# Shaping an antibody against Filamin-A

A lysine projects from a loop of the actin-crosslinking protein Filamin-A, offering a long hydrocarbon stem and a positive tip. Around it lie acidic side chains and strands bearing small or oily ones. This is the site our antibody Fv addresses.

Target sequence: GAMPDGGAHKVRAGGPGLERAEAGVPAEFSIWTREAGAGGLAIAVEGPSKAEISFEDRKDGSCGVAYVVQEPGDYEVSVKFNEEHIPDSPFVVPVASPS

Starting design: VH: QVQLPESGPRLVKPSETLSLTCSVSGESISSFNAHWTWIRQHPGKGLEWIGNIRHTGRTNYSPSLKTRLTISIDTSKNQFYLRLNSATAADTAVYYCARAEQVLLGFVYQHDVMDVWGQGTTVTVSS VL: DIVMTQSPLSLPVTPGEPASISCRSSQSLRFSNGNNYADWYLQKPGQSPQLLIYLASNRFSGVPDRFSGSGSGTYFTLKISRVEAEDVGVYYCMQDLQTPPTFGQGTKVEIK

Modelled complex:
Amino acid sequence: GAMPDGGAHKVRAGGPGLERAEAGVPAEFSIWTREAGAGGLAIAVEGPSKAEISFEDRKDGSCGVAYVVQEPGDYEVSVKFNEEHIPDSPFVVPVASPS
Amino acid sequence: QVQLPESGPRLVKPSETLSLTCSVSGESISSFNAHWTWIRQHPGKGLEWIGNIRHTGRTNYSPSLKTRLTISIDTSKNQFYLRLNSATAADTAVYYCARAEQVLLGFVYQHDVMDVWGQGTTVTVSS
Amino acid sequence: DIVMTQSPLSLPVTPGEPASISCRSSQSLRFSNGNNYADWYLQKPGQSPQLLIYLASNRFSGVPDRFSGSGSGTYFTLKISRVEAEDVGVYYCMQDLQTPPTFGQGTKVEIK
């Protein structure tokens, strides 16, 4: 259906941290906001344990995200722009036991 | 303006299933940042978190109750539910539903606060 | 589970006096982001709990500034600078660092 004019439908995220991760190991993904205009990004990682999250503003207009969780299990990674989920968010991420 | 009335039988017999409904009004239960939560308060004791559910159907349960507990959601009715099997006298309590709303910390939502509570419903487990 | 232990469990007060309630956790509530995951709730007589303080020291919207929270690690304090009659009720601290979130036993504040 039609998207609100908040720009979320124009934001994309991708990378291995949105597909799978390993407990105790940084999981990484990127966010591209170039076509969405001005607005606020927000990220959540929810699951059996709290996530340590770091954010890198890259010079090319993309954003790097890395997160670490300590417990295995299923997590949801949410990426929102102006309080709306971007396409495919929330991402369901299985987190494996450390190897 | 958001209200969360709880409903269900006030008396439950031992070994039967305790079943409650939380009816959400003033907001869609499909709110993206809300964790729809059950909490109980035992007579003369403090508060105990039971579990929550998101609009996607994903749940988190208290480990002590997990084997007997089901929380479910019906977005078309704007309701979520508590089922606790094999009730005992220890399940006698006032049951609350609550909305846990995420708080933004910089660019990250890492904390929920239970900012809206229902009025509570007393359930007694007794012969 | 993280155990939250409140002190005192009963606190008779005279309106206009300060009040202080402490809460100790069995493990540190400080996460790597620097936040302390301790919240405070008040349950007034005949009412549902209401949020007062989140993340140790942040007042929730609409909460009077006579309420303040402080502490880190394993020790947290809620202070009321000048108690008013409507402040009576049971105060609970809660941790939300680990599942399950857990509450202290409650501190009953009442007019003496």

All structures and binding outcomes here are computational predictions, and none has been measured. Numbering runs sequentially along each chain. Antibody residues are marked heavy-chain or light-chain; unmarked ones, such as that lysine, K50, belong to the target. Each variant is compared with the working design, the best so far.

## 1. A threonine, a proline and a leucine

What follows from heavy-chain R to T at position 58 and F to P at 107, with light-chain F to L at 31? The arginine forms a salt bridge with E76. The heavy-chain phenylalanine meets F55 and bonds backbone to backbone with I43; the light-chain one covers K50, A51 and E52.

The variant is predicted to bind far worse and is dropped. It has no reliable pose, so contacts cannot explain why.

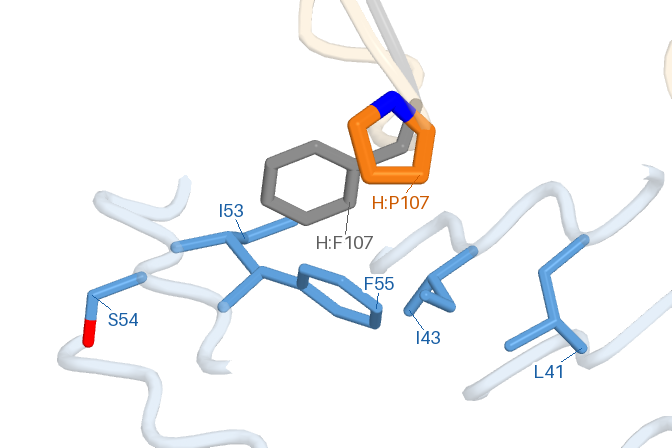
Heavy-chain F to P at 107 near I43 and F55, with the old side chain gray, the new orange and target residues blue. Each close-up shows one of several predicted models, with close polar atoms joined by dashes; some don't hold up in repeat predictions, and the text doesn't count them.

## 2. Within the third heavy-chain loop

How about heavy-chain F to V at position 107, against F55, and H to N at 111, which has no steady partner?

The modelled interface improves, and this becomes the working design. Valine keeps the I43 bond and F55 contact, suggesting a ring is unnecessary. The asparagine finds no partner and heavy-chain Q110 loses its bonds to K50 and A51, leaving the gain unexplained.

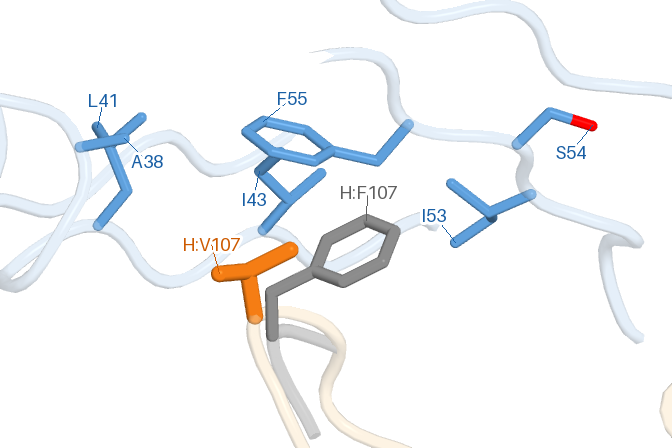
Heavy-chain F to V at 107 beside L41, I43 and F55.

## 3. Moving an arginine

Heavy-chain R58 pairs with E76, and light-chain Y37 rests on K50. What do R to Q at position 58 and Y to R at 37 bring?

A much poorer predicted binder results and is discarded. Glutamine only grazes G47, P48 and D74. The new arginine bonds to A51's backbone, but contacts around K50 rearrange, perhaps because like charges crowd together.

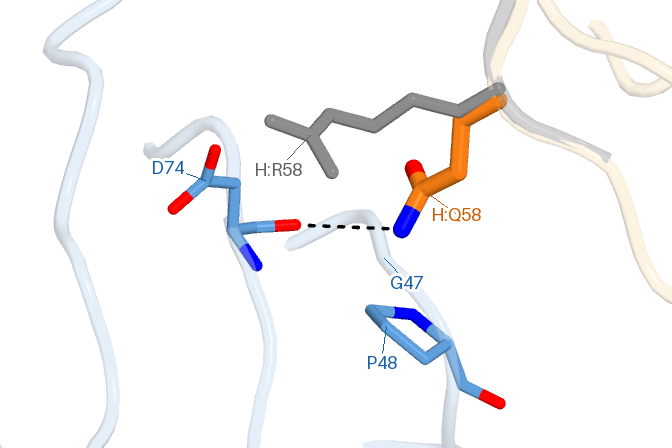
Heavy-chain R to Q at 58 near G47, P48 and D74, with the old binder overlaid on the new pose.

## 4. An alanine and a proline

Heavy-chain N33 hydrogen-bonds to K80, while heavy-chain V107 meets I43 and F55. How do N to A at position 33 and V to P at 107 fare?

Predicted binding worsens, so neither stays. Alanine barely reaches K80. Proline keeps valine's contacts, though its rigidity might strain the loop.

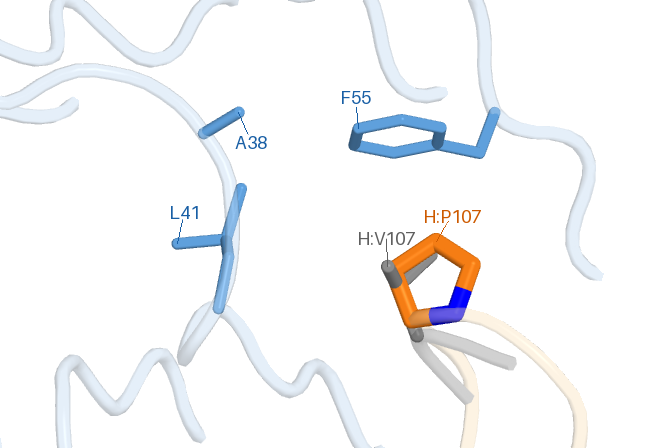
Heavy-chain V to P at 107 near L41 and F55.

## 5. Facing the glutamates

What about heavy-chain R to K at position 54, R to T at 58 and V to I at 108? The first arginine bridges E46 and E76, the second pairs with E76, and valine touches I53.

Predicted binding is about the same, and the working design stands. Lysine and isoleucine preserve their predecessors' contacts. Threonine loses E76, so that salt bridge seems dispensable in this combination.

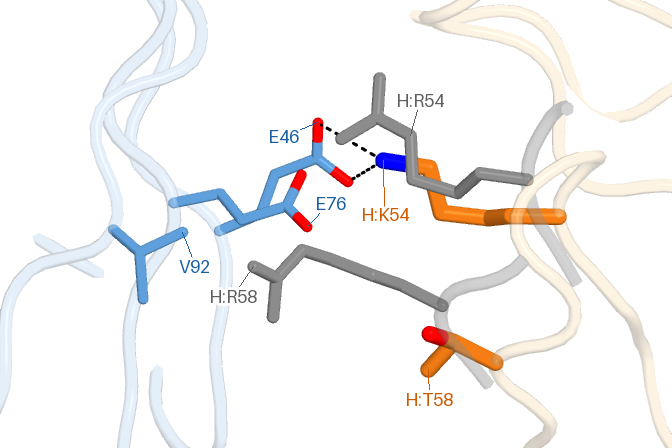
Heavy-chain R to K at 54 and R to T at 58 near E46 and E76.

## 6. Four packing residues

Take heavy-chain L to I at position 104 and V to Y at 107, plus light-chain Y to F at 37 and L to D at 97. The heavy-chain originals touch A42 and F55 respectively, and both light-chain ones touch K50. Better or worse?

The modelled interface deteriorates sharply, and the set is dropped. The packing survives, with tyrosine adding L41, except that aspartate scarcely meets K50. Uncovering the lysine's stem may contribute.

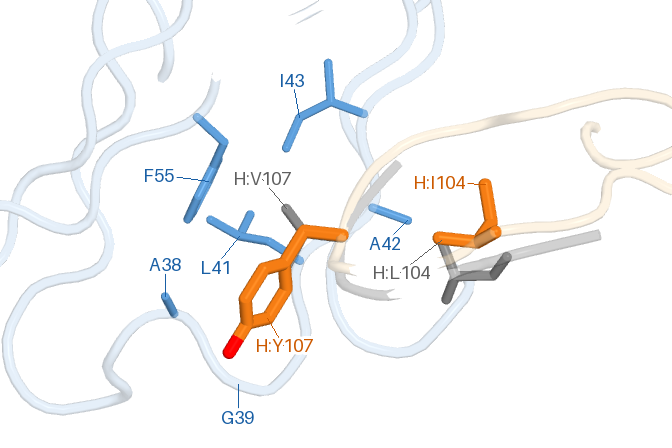
Heavy-chain V to Y at 107 and L to I at 104 near L41, A42 and F55.

## 7. Across four loops

Now come heavy-chain N to A at position 33 and N to H at 60, with light-chain F to L at 31 and T to L at 99. The asparagines respectively bond K80 and brush G47, phenylalanine covers K50 through E52, and threonine has no steady partner. What happens?

This variant is predicted to bind better and becomes the working design. Heavy-chain A33 and H60 touch little or nothing, while light-chain L31 retains K50 and E52. Light-chain L99 packs against P48 and bonds to its backbone, and light-chain D96 gains a salt bridge with K50. A closer hold on this loop plausibly helps, though no mutation is isolated.

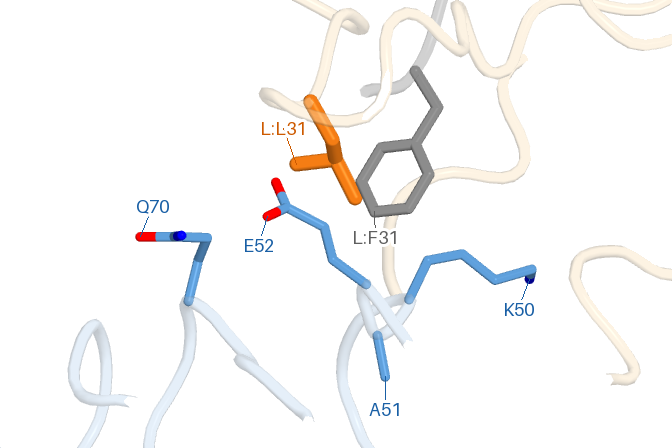
Light-chain F to L at 31 beside K50, A51 and E52.

## 8. A leucine and an arginine

Heavy-chain A33 skims K80; heavy-chain Y109 lies over A42 and A44, bonding to I43's backbone. What comes of A to L at position 33 and Y to R at 109?

Predicted binding falls steeply, and both are discarded. No dependable pose emerges, though a charge would seem ill suited to those alanines.

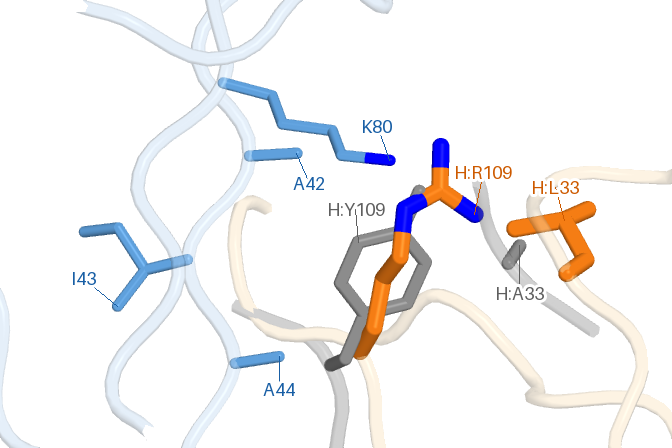
Heavy-chain Y to R at 109 and A to L at 33 near A42, A44 and K80.

## 9. A serine, a lysine and a tryptophan

Consider heavy-chain A to S at position 33, H to K at 35 and V to W at 108. The originals graze K80, graze E46 and pack against I53, respectively. How does the trio do?

It makes a far poorer predicted binder and is not kept. Tryptophan may be too bulky, but without a trustworthy pose that is a guess.

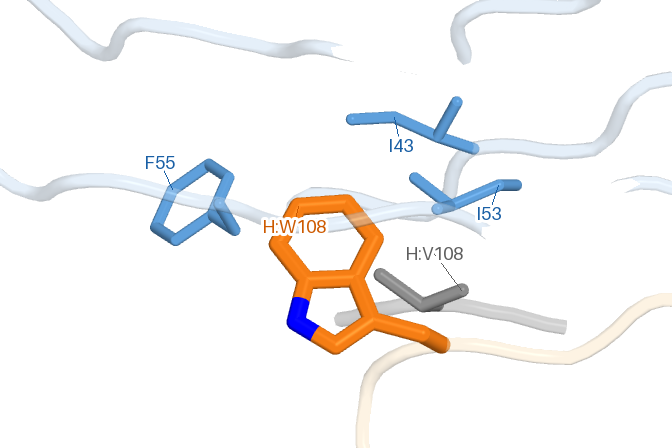
Heavy-chain V to W at 108 near I43, I53 and F55.

## 10. Four heavy-chain positions

What of heavy-chain H to I at position 35, R to T at 58, L to E at 104 and V to I at 108? In order, the originals brush E46, engage D74 and E76, touch A42 and touch I53.

The variant is predicted to bind much worse and is dropped. The isoleucines meet E46 and I53, and threonine bonds E76. Glutamate leaves A42, however, and heavy-chain D112 nears E46, suggesting lost packing and charge repulsion.

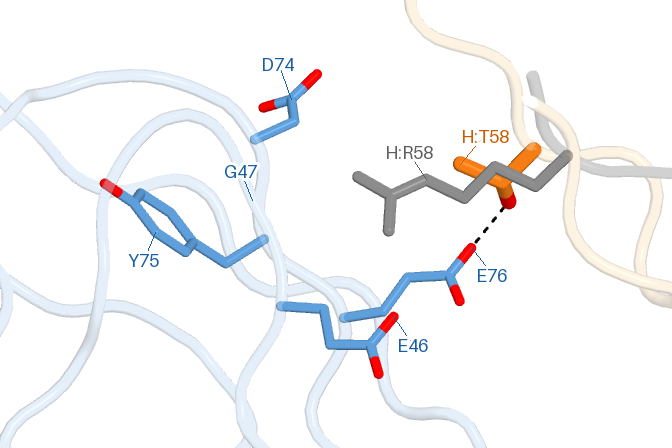
Heavy-chain R to T at 58 near E46, D74 and E76.

## 11. Over the alanines and the lysine

Heavy-chain Y to S at position 109 joins light-chain S to K at 32, D to N at 96 and L to F at 97. Tyrosine covers A42 and A44, the original serine bonds E52, and aspartate and leucine both bond K50. Which way does this go?

The modelled interface deteriorates greatly, so the working design stays. The new serine gives up A42, lysine merely packs on E52, asparagine loses the K50 salt bridge, and phenylalanine hardly touches K50. These losses probably add up.

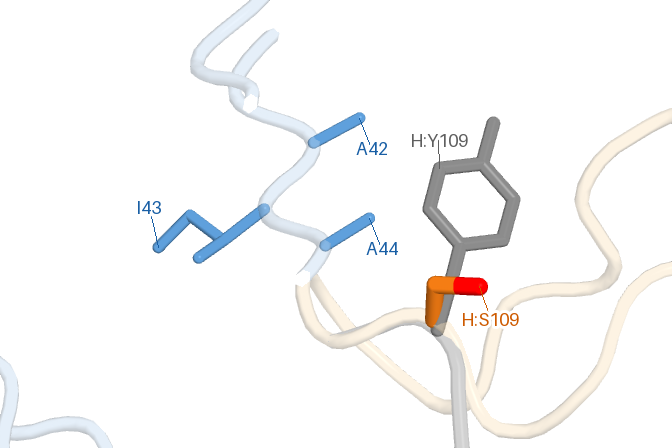
Heavy-chain Y to S at 109 beside A42, I43 and A44.

## 12. Three rings and a leucine

Next are heavy-chain F to M at position 32 and Y to Q at 109, with light-chain L to I at 31 and Y to L at 37. Phenylalanine meets K80, E83 and E84, the heavy-chain tyrosine covers A42 and A44, and both light-chain originals touch K50. What results?

Predicted binding is far worse, and none is kept. Glutamine preserves its predecessor's contacts, but methionine only grazes K80 and both light-chain replacements leave K50. Exposing these lysine stems may be costly.

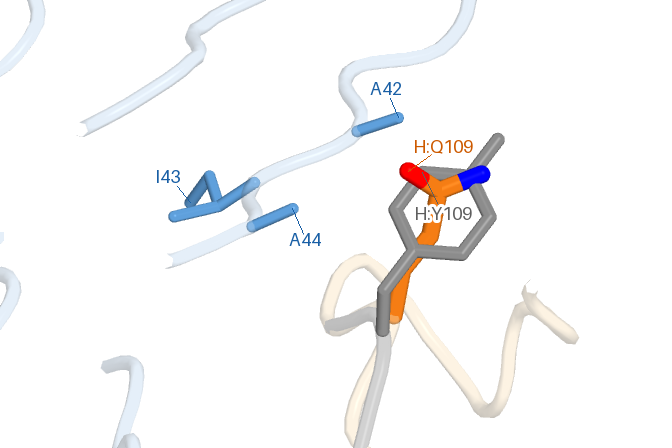
Heavy-chain Y to Q at 109 beside A42, I43 and A44.

## 13. Along the third heavy-chain loop

How do heavy-chain Q to T at position 102, V to P at 107 and M to L at 114 compare? Glutamine bonds E46, valine meets L41, I43 and F55, and methionine lacks a steady partner.

This much poorer predicted binder is set aside. Threonine barely reaches E46, proline loses L41, leucine finds no partner, and heavy-chain L104 leaves A42. The loop probably sits less snugly.

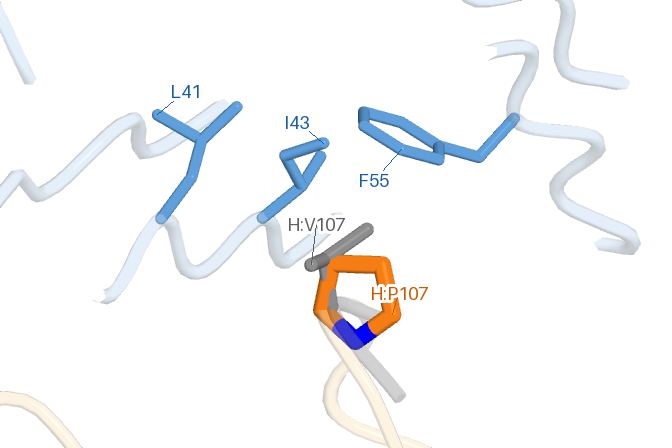
Heavy-chain V to P at 107 near L41, I43 and F55.

## 14. Three lysines

What happens with heavy-chain H to K at position 35 and R to K at 54, plus light-chain Q to K at 98? Histidine skims E46, arginine pairs with E46 but lies near positive K80, and glutamine touches S49.

The modelled interface improves, giving a new working design. Both heavy-chain lysines form salt bridges with E46, and the light-chain one reaches Q70 and pairs with E71. Charge matching likely helps, though credit is shared and context matters: heavy-chain K35 was also in variant 9.

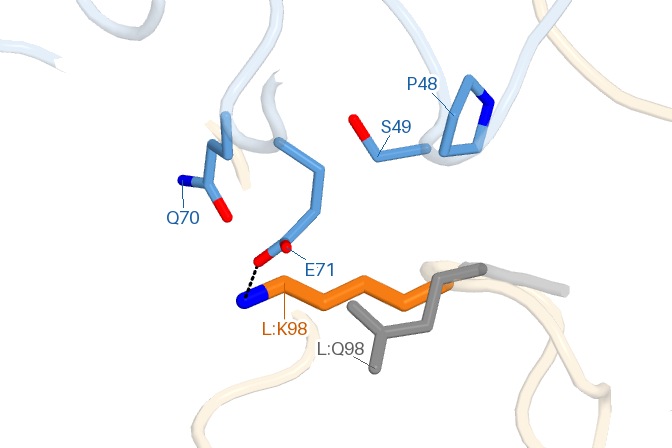
Light-chain Q to K at 98 near S49, Q70 and E71.

## 15. Shifting charges

And heavy-chain Q to R at position 102 and Y to I at 109, with light-chain D to W at 96? The originals respectively bond E46, meet I43 and A44, and pair with K50.

The variant is predicted to bind worse and is dropped. Isoleucine keeps the tyrosine's contacts. Arginine pairs with E46 but approaches K80, and tryptophan forfeits the K50 salt bridge, so the charge balance may suffer.

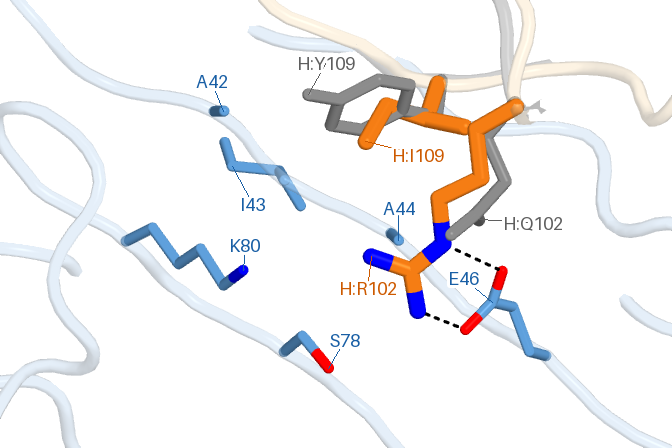
Heavy-chain Y to I at 109 and Q to R at 102 near A44, E46 and K80.

## 16. One methyl off, one on

What do heavy-chain T to S at position 56, which has no steady partner, and V to I at 108, against I53, do?

Predicted binding is essentially unchanged, and the working design stays. Serine remains unengaged, while isoleucine adds S54, apparently to little effect.

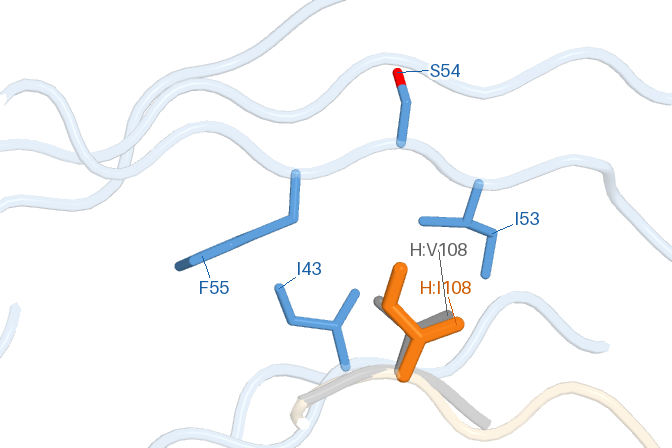
Heavy-chain V to I at 108 beside I53 and S54.

## What this target wants

The best design is variant 14, which also carries the mutations of variants 2 and 7. It is predicted to bind far better than the start, with a confidently modelled interface.

Final design: VH: QVQLPESGPRLVKPSETLSLTCSVSGESISSFAAKWTWIRQHPGKGLEWIGNIKHTGRTHYSPSLKTRLTISIDTSKNQFYLRLNSATAADTAVYYCARAEQVLLGVVYQNDVMDVWGQGTTVTVSS VL: DIVMTQSPLSLPVTPGEPASISCRSSQSLRLSNGNNYADWYLQKPGQSPQLLIYLASNRFSGVPDRFSGSGSGTYFTLKISRVEAEDVGVYYCMQDLKLPPTFGQGTKVEIK

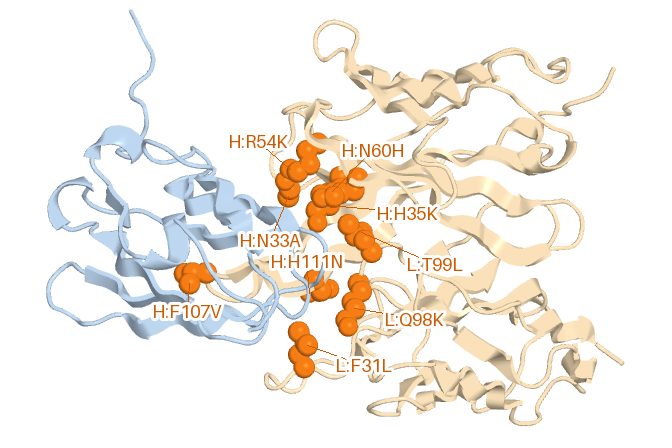
The final complex, target pale blue and binder pale orange, with side chains changed from the start as orange spheres.

The predictions favor backbone pairing with I43 through heavy-chain V107 and Y109, amid nonpolar packing: heavy-chain L104 on A42, V107 on L41 and F55, valine or isoleucine at 108 on I53, and Y109 on A44.

They also favor matched charges. Heavy-chain K35 and K54 pair with E46, which neutral heavy-chain Q102 hydrogen-bonds, and light-chain K98 pairs with E71. Heavy-chain R58 meets E76, though it appears less essential. K50 suits acids at its tip, light-chain D96 and heavy-chain D112, with light-chain L31 and Y37 packed alongside. Light-chain L99 rests on P48, and heavy-chain F32 covers K80.

They disfavor proline at heavy-chain 107, charges against the alanines, like charges near E46, K50 or K80, and replacing heavy-chain Y109 or light-chain Y37 or D96. Because every variant combines mutations, these are patterns, and no single residue's effect is established.